The target is a YecA family protein.

Target sequence: MGPHSTTGSTPIPMTEHDAPTVPANDFETWANHYAAHRAFSHPSELHGGLCGRLAAGARLDADEWLDVASEQIGVAPEAIQSASDLKQFLSDVYDQTLSGLQAHDMTFQPVLPDDDHALDQRLQALSAWVRGFLEGMAVCASQELGEASGEIREIVEDMVAISQVADGEDDSEEGELQLLELIEYVRVGAMTIFIEFNPSAPPPSPDATLH

Starting binder sequence: NRPEELFKRIFKRFEKVVERYAELIKEDADDDDDDEEEYKKLLEELIDAVFPIYPERLEVFRELFEEEAQ

Computed backbone of the complex, before any changes:
Amino acid sequence: MGPHSTTGSTPIPMTEHDAPTVPANDFETWANHYAAHRAFSHPSELHGGLCGRLAAGARLDADEWLDVASEQIGVAPEAIQSASDLKQFLSDVYDQTLSGLQAHDMTFQPVLPDDDHALDQRLQALSAWVRGFLEGMAVCASQELGEASGEIREIVEDMVAISQVADGEDDSEEGELQLLELIEYVRVGAMTIFIEFNPSAPPPSPDATLH
Amino acid sequence: NRPEELFKRIFKRFEKVVERYAELIKEDADDDDDDEEEYKKLLEELIDAVFPIYPERLEVFRELFEEEAQ
Repeated sequence: MGPHSTTGSTPIPMTEHDAPTVPANDFETWANHYAAHRAFSHPSELHGGLCGRLAAGARLDADEWLDVASEQIGVAPEAIQSASDLKQFLSDVYDQTLSGLQAHDMTFQPVLPDDDHALDQRLQALSAWVRGFLEGMAVCASQELGEASGEIREIVEDMVAISQVADGEDDSEEGELQLLELIEYVRVGAMTIFIEFNPSAPPPSPDATLH
Repeated sequence: NRPEELFKRIFKRFEKVVERYAELIKEDADDDDDDEEEYKKLLEELIDAVFPIYPERLEVFRELFEEEAQ
């Protein structure tokens, strides 16, 4: 008997891996779920709201997250419970969003329409995302957010200004690049706020992936 | 140009935000805070990740960091 022979026959849990290759936090995927379930409001706003709650340090169990999503999208909790694909989608959204913010590797992305969408639609989505983010932080705010460092306060002030940017009629290449800069600023800003308020409390083992 | 002053402010602050994020990652990762070369490598990797689809913008951003390094 070779050293490789016999221990591998035991069934292995098939679901211990991450989500499928199509990430839940693709805007088209979100839009499809919204359309299928006649959800209210903007998909980017809900994703921003989740990120703002997480950045403020909130952690929601499945029922709490379902309630938050239900209220923001206008789909009754019972309807979500009955729609196994929507329920699974919301669960995947939560897990993948938190994992991306915790990874510290720049893989986190706000859920926004890609550049196949008109500039004003993308700006509107960014404004919605930022508004959701600020509201999520405010709902979960602690005294610690009110006493954030000057750099964090500056990011928040810039986000307020970004959320107030009016519709763009500037479909120029310069307008496209400026919007991309705003999106990237918001992305890195959100990650910075998250890590400021969610320092690693290491699990019992060292965080080997952070090396 | 609509909110041109906001765009100018955001562009200038972007460097500061990326630097803050790099600092927090280093503090969170534990102890090798004294290694300036490792910090600069981290910062360069973060800059590369910020504008993955606009290499011309990335080059302008790198020049800003190099000018400050004197």

All structures, and all verdicts on whether a mutation strengthens, weakens or preserves binding, are computed rather than measured.

The first mutant combines R9K, F14N and R20Y in the binder's first helix. R9 forms a salt bridge with target D158, F14 rests against target E184, Y185 and V188, and R20 touches target T192 while pairing with E151 and E196. The combination is predicted to impair binding severely, so the starting binder remains the working design. No reliable complex emerges, and the damage cannot be assigned to any one mutation.

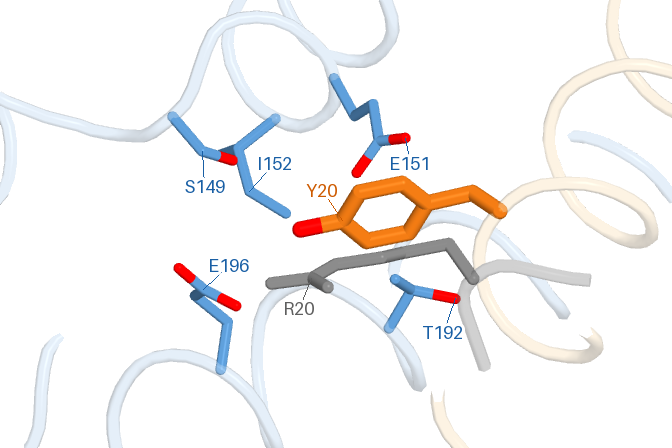
R20Y near target E151, T192 and E196, with the mutant overlaid on the earlier pose, the old side chain in gray, the new one in orange and target residues in blue. Only one of the repeated predictions is pictured each time, with dashes for its possible hydrogen bonds; the description keeps to bonds found in a majority of the models.

F14N is next joined by L24K and L46I. Binder F14 covers target E184, Y185 and V188, L24 lies against target I195 and E196, and L46, in the second helix, meets target M106. This set is predicted to be roughly harmless, but is not adopted. N14 hydrogen-bonds to target E181 and the Y185 backbone, K24 keeps I195 and gains a salt bridge to E196, and I46 still meets M106. The new polar contacts may offset the loss of the ring.

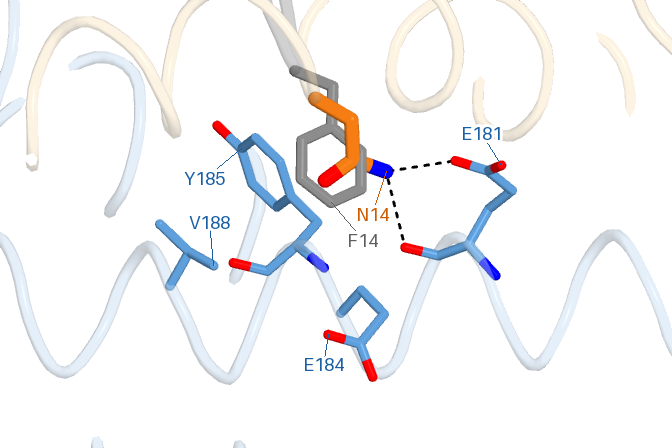
F14N beside target E181, E184, Y185 and V188.

R20H, D28E and I53Y alter the arginine that pairs with target E151 and E196, the aspartate that hydrogen-bonds to target S200, and a loop isoleucine that touches target L180. Together they are predicted to impair binding, and are dropped. The mutant cannot be placed on the target with confidence, leaving the cause open.

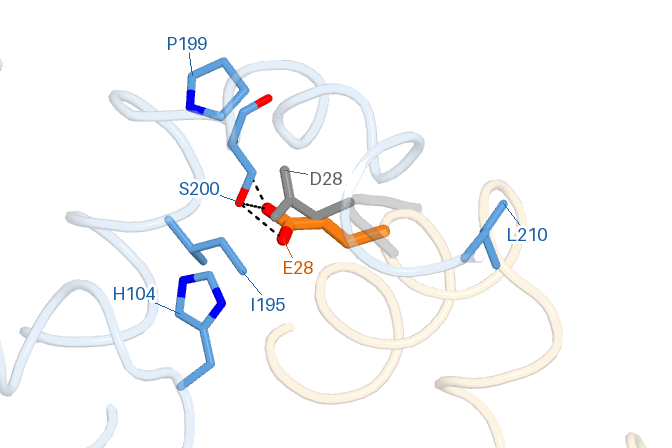
D28E with target H104, I195, P199 and S200.

Another mutant replaces arginines near the binder's N-terminus through R2I, R9H and R13Y. R2 hydrogen-bonds to the backbone of target D167, R9 and R13 form salt bridges with target D158, and R13 also touches E154. The change is predicted to be very harmful. There is no dependable structure to inspect, though removing positive charge opposite an acidic patch is a plausible cause.

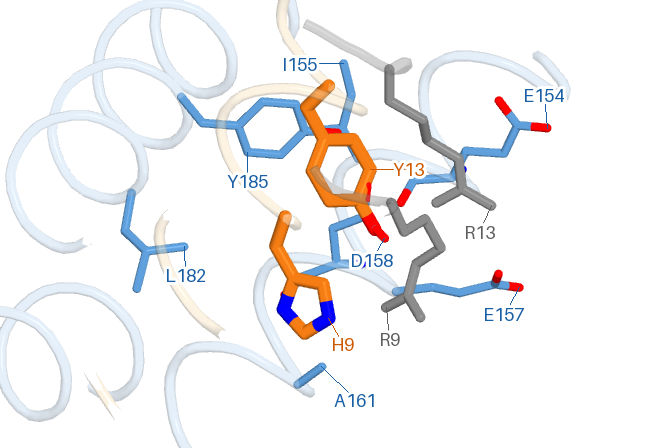
R13Y and R9H overlaid on the earlier pose, near target E154, E157 and D158.

R2F and F11V replace the arginine bonded to the target's D167 backbone and a first-helix phenylalanine that only grazes target E181. The pair is predicted to be harmful. F2 nestles among target L123, V165, G175, Q178, L179 and L182, but binder F7 loses target L182, R20 loses its salt bridge to E151, and the A49 backbone loses its hydrogen bond to R187. The new packing may come at the expense of the fit elsewhere, or the smaller V11 may support the binder's fold less well.

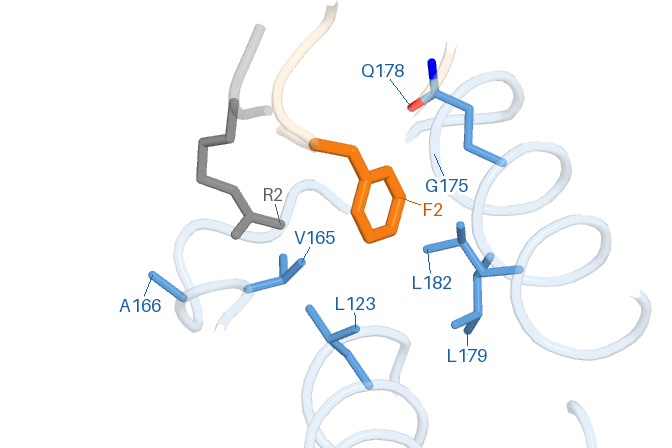
R2F among target L123, V165, Q178, L179 and L182.

R13K, A49M and R57H place a mutation in each binder helix. R13 pairs with target D158, A49 touches target M106 and bonds through its backbone to R187, and R57 pairs with target E181. This mutant is predicted to impair binding greatly and yields no trustworthy pose. Weakened charge pairing and crowding at position 49 are both possible explanations.

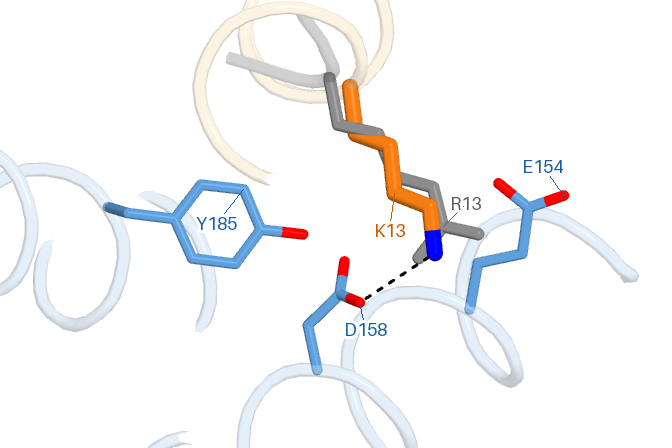
R13K next to target E154, D158 and Y185.

F14N and R20Y are then tried as a pair, replacing the ring on target E184, Y185 and V188 and the arginine by target E151, T192 and E196. They are predicted to be very harmful, and the working design is still the starting binder. No convincing complex is found. Since F14N is tolerated alongside L24K and L46I, suspicion falls on the bulky tyrosine at position 20, although it is not tested alone.

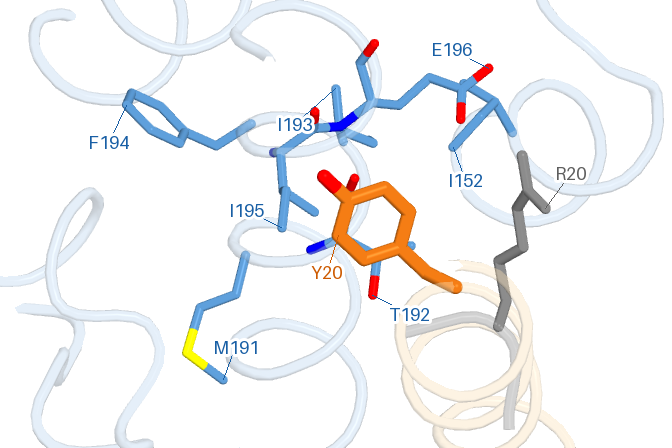
R20Y superimposed on the earlier pose, with target I152, T192, I195 and E196.

V18I and I53D change a first-helix valine that just brushes target V188 and the loop isoleucine that sits on target L180. This mutant is predicted to improve binding greatly and becomes the working design. I18 still only brushes V188, D53 has no lasting target partner, and the binder loses both the salt bridge from R20 to E151 and the contact of Y54 with L177. These contacts do not explain the gain. Better internal packing or a more favorable loop shape might, but neither mutation can be credited separately.

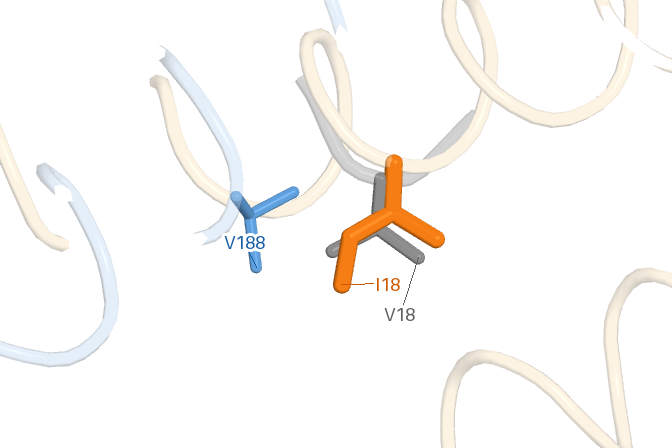
V18I opposite target V188.

On this background come L6F and F14N, where binder L6 touches target A161 and I162, and F14 lies over target E184, Y185 and V188. The pair is predicted to impair binding and is set aside. F6 extends its reach to target V165 and L182, and N14 hydrogen-bonds to E181 and the Y185 backbone. However, binder A49 loses its bond to R187 and Y54 leaves L180, which suggests a poorer fit around the binder's loop.

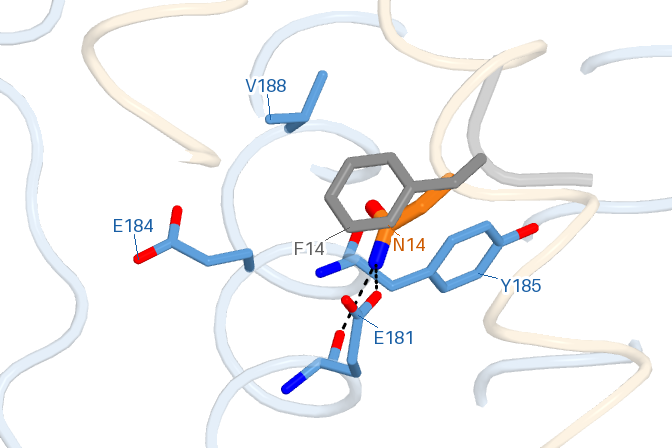
F14N and the surrounding target residues E181, E184, Y185 and V188.

The next mutant carries F14N, R20Y and L46I. In the working design, F14 sits on the target patch around Y185, R20 touches target E151 and T192 and pairs with E196, and L46 meets target M106. The result is predicted to be severely harmful. The binder shifts position, none of the new residues holds a stable target contact, and binder F7 and K16 lose L182 and E154, respectively. N14 and Y20 together seem unable to keep the first helix seated.

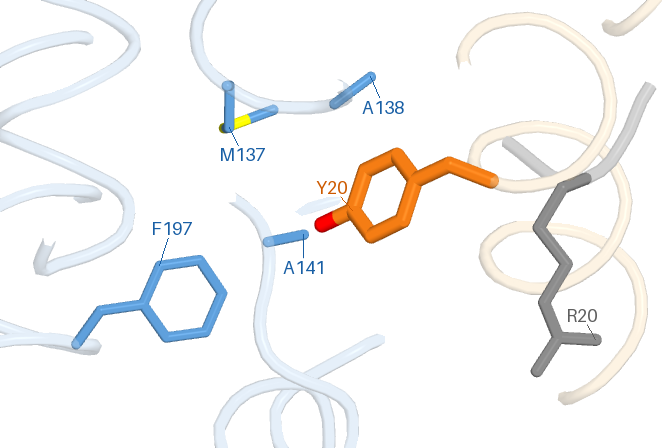
R20Y with the old binder overlaid on the new pose, near target M137, A138, A141 and F197.

F14N and L24K replace the ring against target E184, Y185 and V188 and the leucine against target I195 and E196. They are predicted to impair binding. N14 makes its hydrogen bonds to E181 and Y185, and K24 pairs with E196, yet binder A49 and Y54 again lose R187 and L180. The earlier harmless mutant included L46I and lacked V18I and I53D, so tolerance of these polar replacements appears to depend on context.

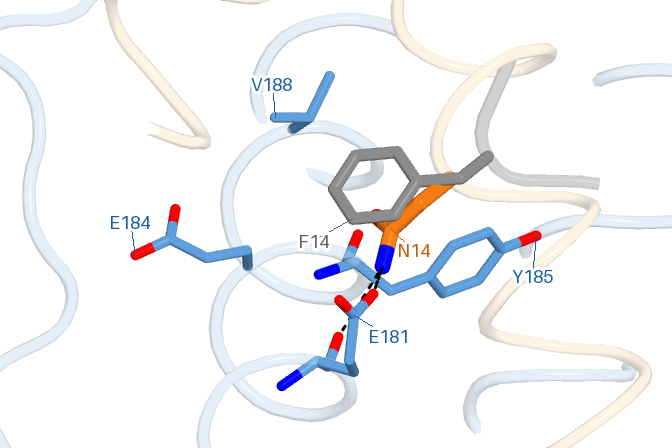
F14N facing target E181, E184, Y185 and V188.

R9I, R20Q and L24F act along the first helix, where R9 pairs with target D158, R20 pairs with target E196, and L24 touches I195 and E196. This combination is predicted to impair binding sharply. I9 hardly reaches D158, Q20 keeps target E151 and T192 without a salt bridge, and F24 spreads onto I152 and T192 as well. The lost charge pairs may outweigh the added packing, or the ring may be too large for position 24.

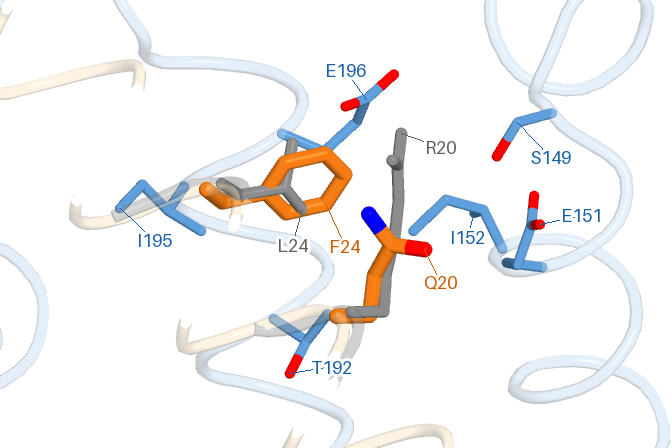
L24F and R20Q with target E151, I152, T192, I195 and E196.

I18Y and V50N affect residues at the margin of the interface: binder I18 skims target V188, and V50, in the loop, skims target M106, E184 and R187. The mutations are predicted to be very harmful, and no reliable pose results. Light contact with the target need not mean freedom to vary, since these hydrophobic side chains may help hold the binder itself in shape.

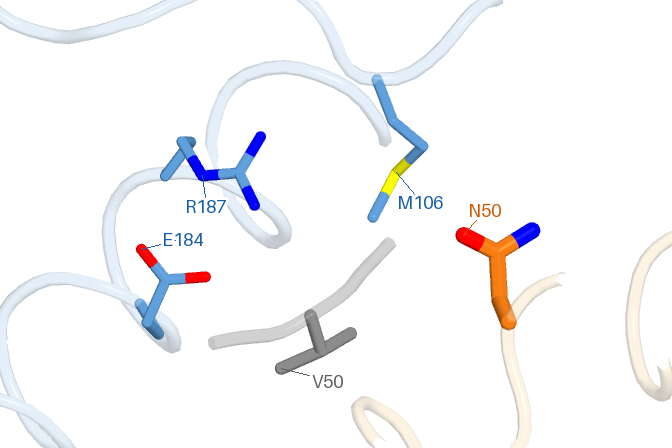
V50N overlaid on the earlier pose, beside target M106, E184 and R187.

L6F, R20L and D28V span the first helix. L6 touches target A161 and I162, R20 touches target E151 and T192 and pairs with E196, and D28 lies against target I195, P199 and S200, hydrogen-bonding to the S200 backbone. The set is predicted to be helpful, and all three mutations join the working design. F6 adds target V165, while L20 and V28 keep their predecessors' packing without the polar bonds. Binder K16 also loses its salt bridge to E154. Hydrophobic coverage probably repays these losses, and position 20 evidently can do without a charge in this setting.

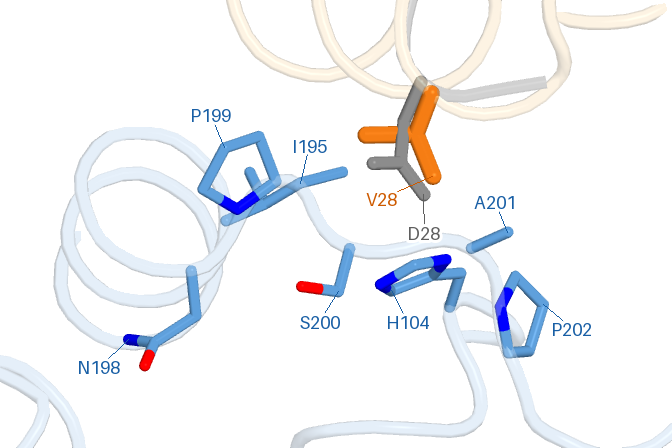
D28V near target H104, I195, P199 and S200.

D48G and R57Q follow. Binder D48, in the second helix, has no regular target partner, whereas R57 lies against target L177 and forms a salt bridge with E181. The pair is predicted to impair binding greatly and is not kept. G48 likewise has no partner, Q57 retains L177 but offers E181 only a hydrogen bond, and binder Y54 loses a hydrogen bond to target D115. The missing charge may matter, and glycine may also loosen the helix.

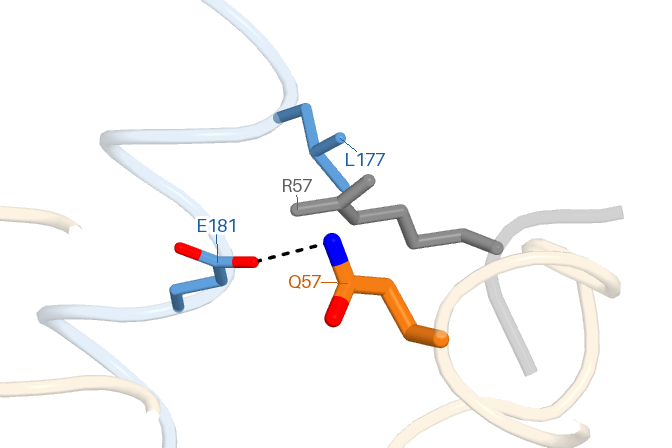
R57Q by target L177 and E181, with the old binder superimposed on the new pose.

F14N is then paired with A49N. Binder F14 covers target E184, Y185 and V188, and A49 meets target M106 while its backbone bonds to R187. This mutant is predicted to be strongly harmful. N49 still touches M106 and hydrogen-bonds to R187, but N14 keeps only Y185, and binder Y54 exchanges its bond to D115 for contact with L177. Here the ring is lost without compensating hydrogen bonds from N14, which may account for part of the decline.

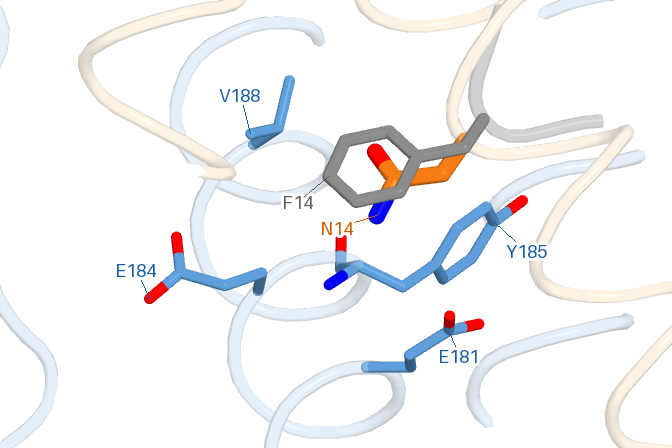
F14N shown against target E181, E184, Y185 and V188.

F6W, F7V and F51Y each replace a binder phenylalanine. F6 contacts target A161, I162 and V165, F7 contacts target Q178 and L182, and F51, in the loop, contacts target L180, E181 and E184. The mutations are predicted to impair binding severely. W6 retains only A161, V7 scarcely reaches Q178, and Y51 retains only E181, while the hydrogen bonds to target R187 and D115 disappear. Larger and smaller replacements alike lose packing, suggesting that shape matters here as well as hydrophobicity.

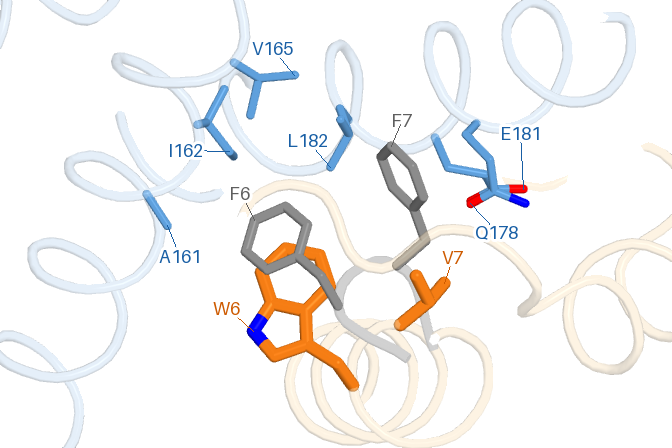
F6W and F7V with target A161, I162, V165, Q178 and L182.

F14N and R57Q remove the ring over target E184, Y185 and V188 together with the arginine that touches target L177 and pairs with E181. They are predicted to be very harmful, leaving the working design unchanged. The complex is too uncertain to read contacts from, but weakening neighboring holds on the same target helix is a reasonable explanation.

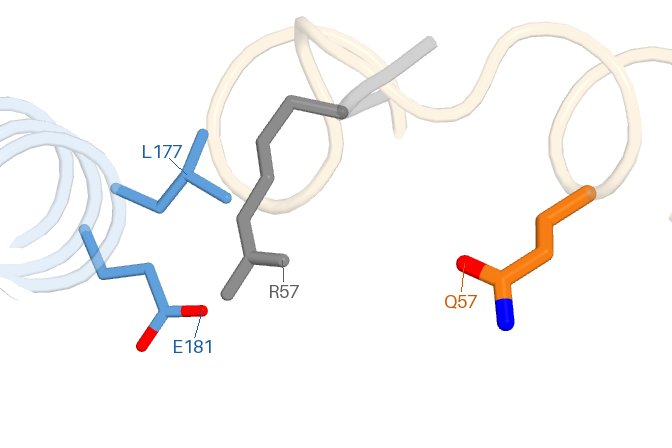
R57Q laid over the earlier pose, next to target L177 and E181.

The best design overall carries L6F, V18I, R20L, D28V and I53D, which together are predicted to improve binding greatly over the starting binder.

Final binder sequence: NRPEEFFKRIFKRFEKVIELYAELIKEVADDDDDDEEEYKKLLEELIDAVFPDYPERLEVFRELFEEEAQ

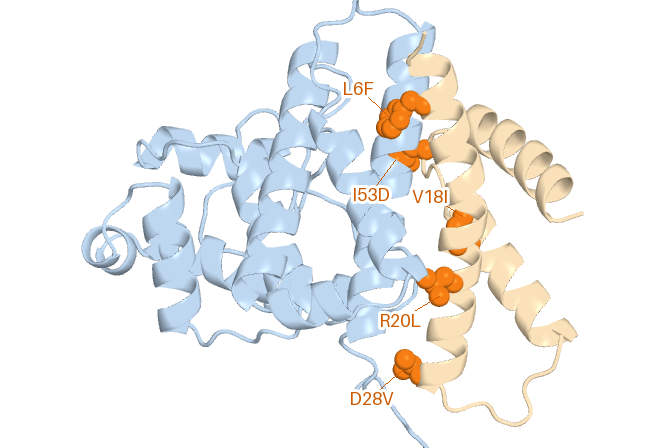
The whole final complex, with the target in pale blue, the binder in pale orange and the side chains that differ from the start as orange spheres.

For this target, the predictions favor a long binder helix with a largely hydrophobic face. At one end, binder F6 and F7 cover target A161, I162, V165, Q178 and L182. In the middle, binder I10, F14 and V17 gather around target Y185, with an aliphatic residue at 18 beside V188. Further along, binder L20, Y21, L24, I25 and V28 cover the surface around target T192 and I195, out to H104 and S200. A second strip places binder L46 and a small residue at 49 on target M106, and V50 and F51 on E184, while position 53 can be an aspartate that makes no lasting contact. Polar support comes from binder R13 opposite target E154 and D158, R57 opposite E181, Y54 bonded to D115, and the A49 backbone bonded to R187.

The predictions disfavor tyrosine at binder position 20, removing the arginines at 9, 13 or 57, and, in nearly every combination, asparagine at 14. They also argue against resizing the phenylalanines at 6, 7 and 51 together, or combining a bulky residue at 18 with a polar one at 50. Every mutant carries several mutations, so these preferences are firmer for the combinations than for any single position.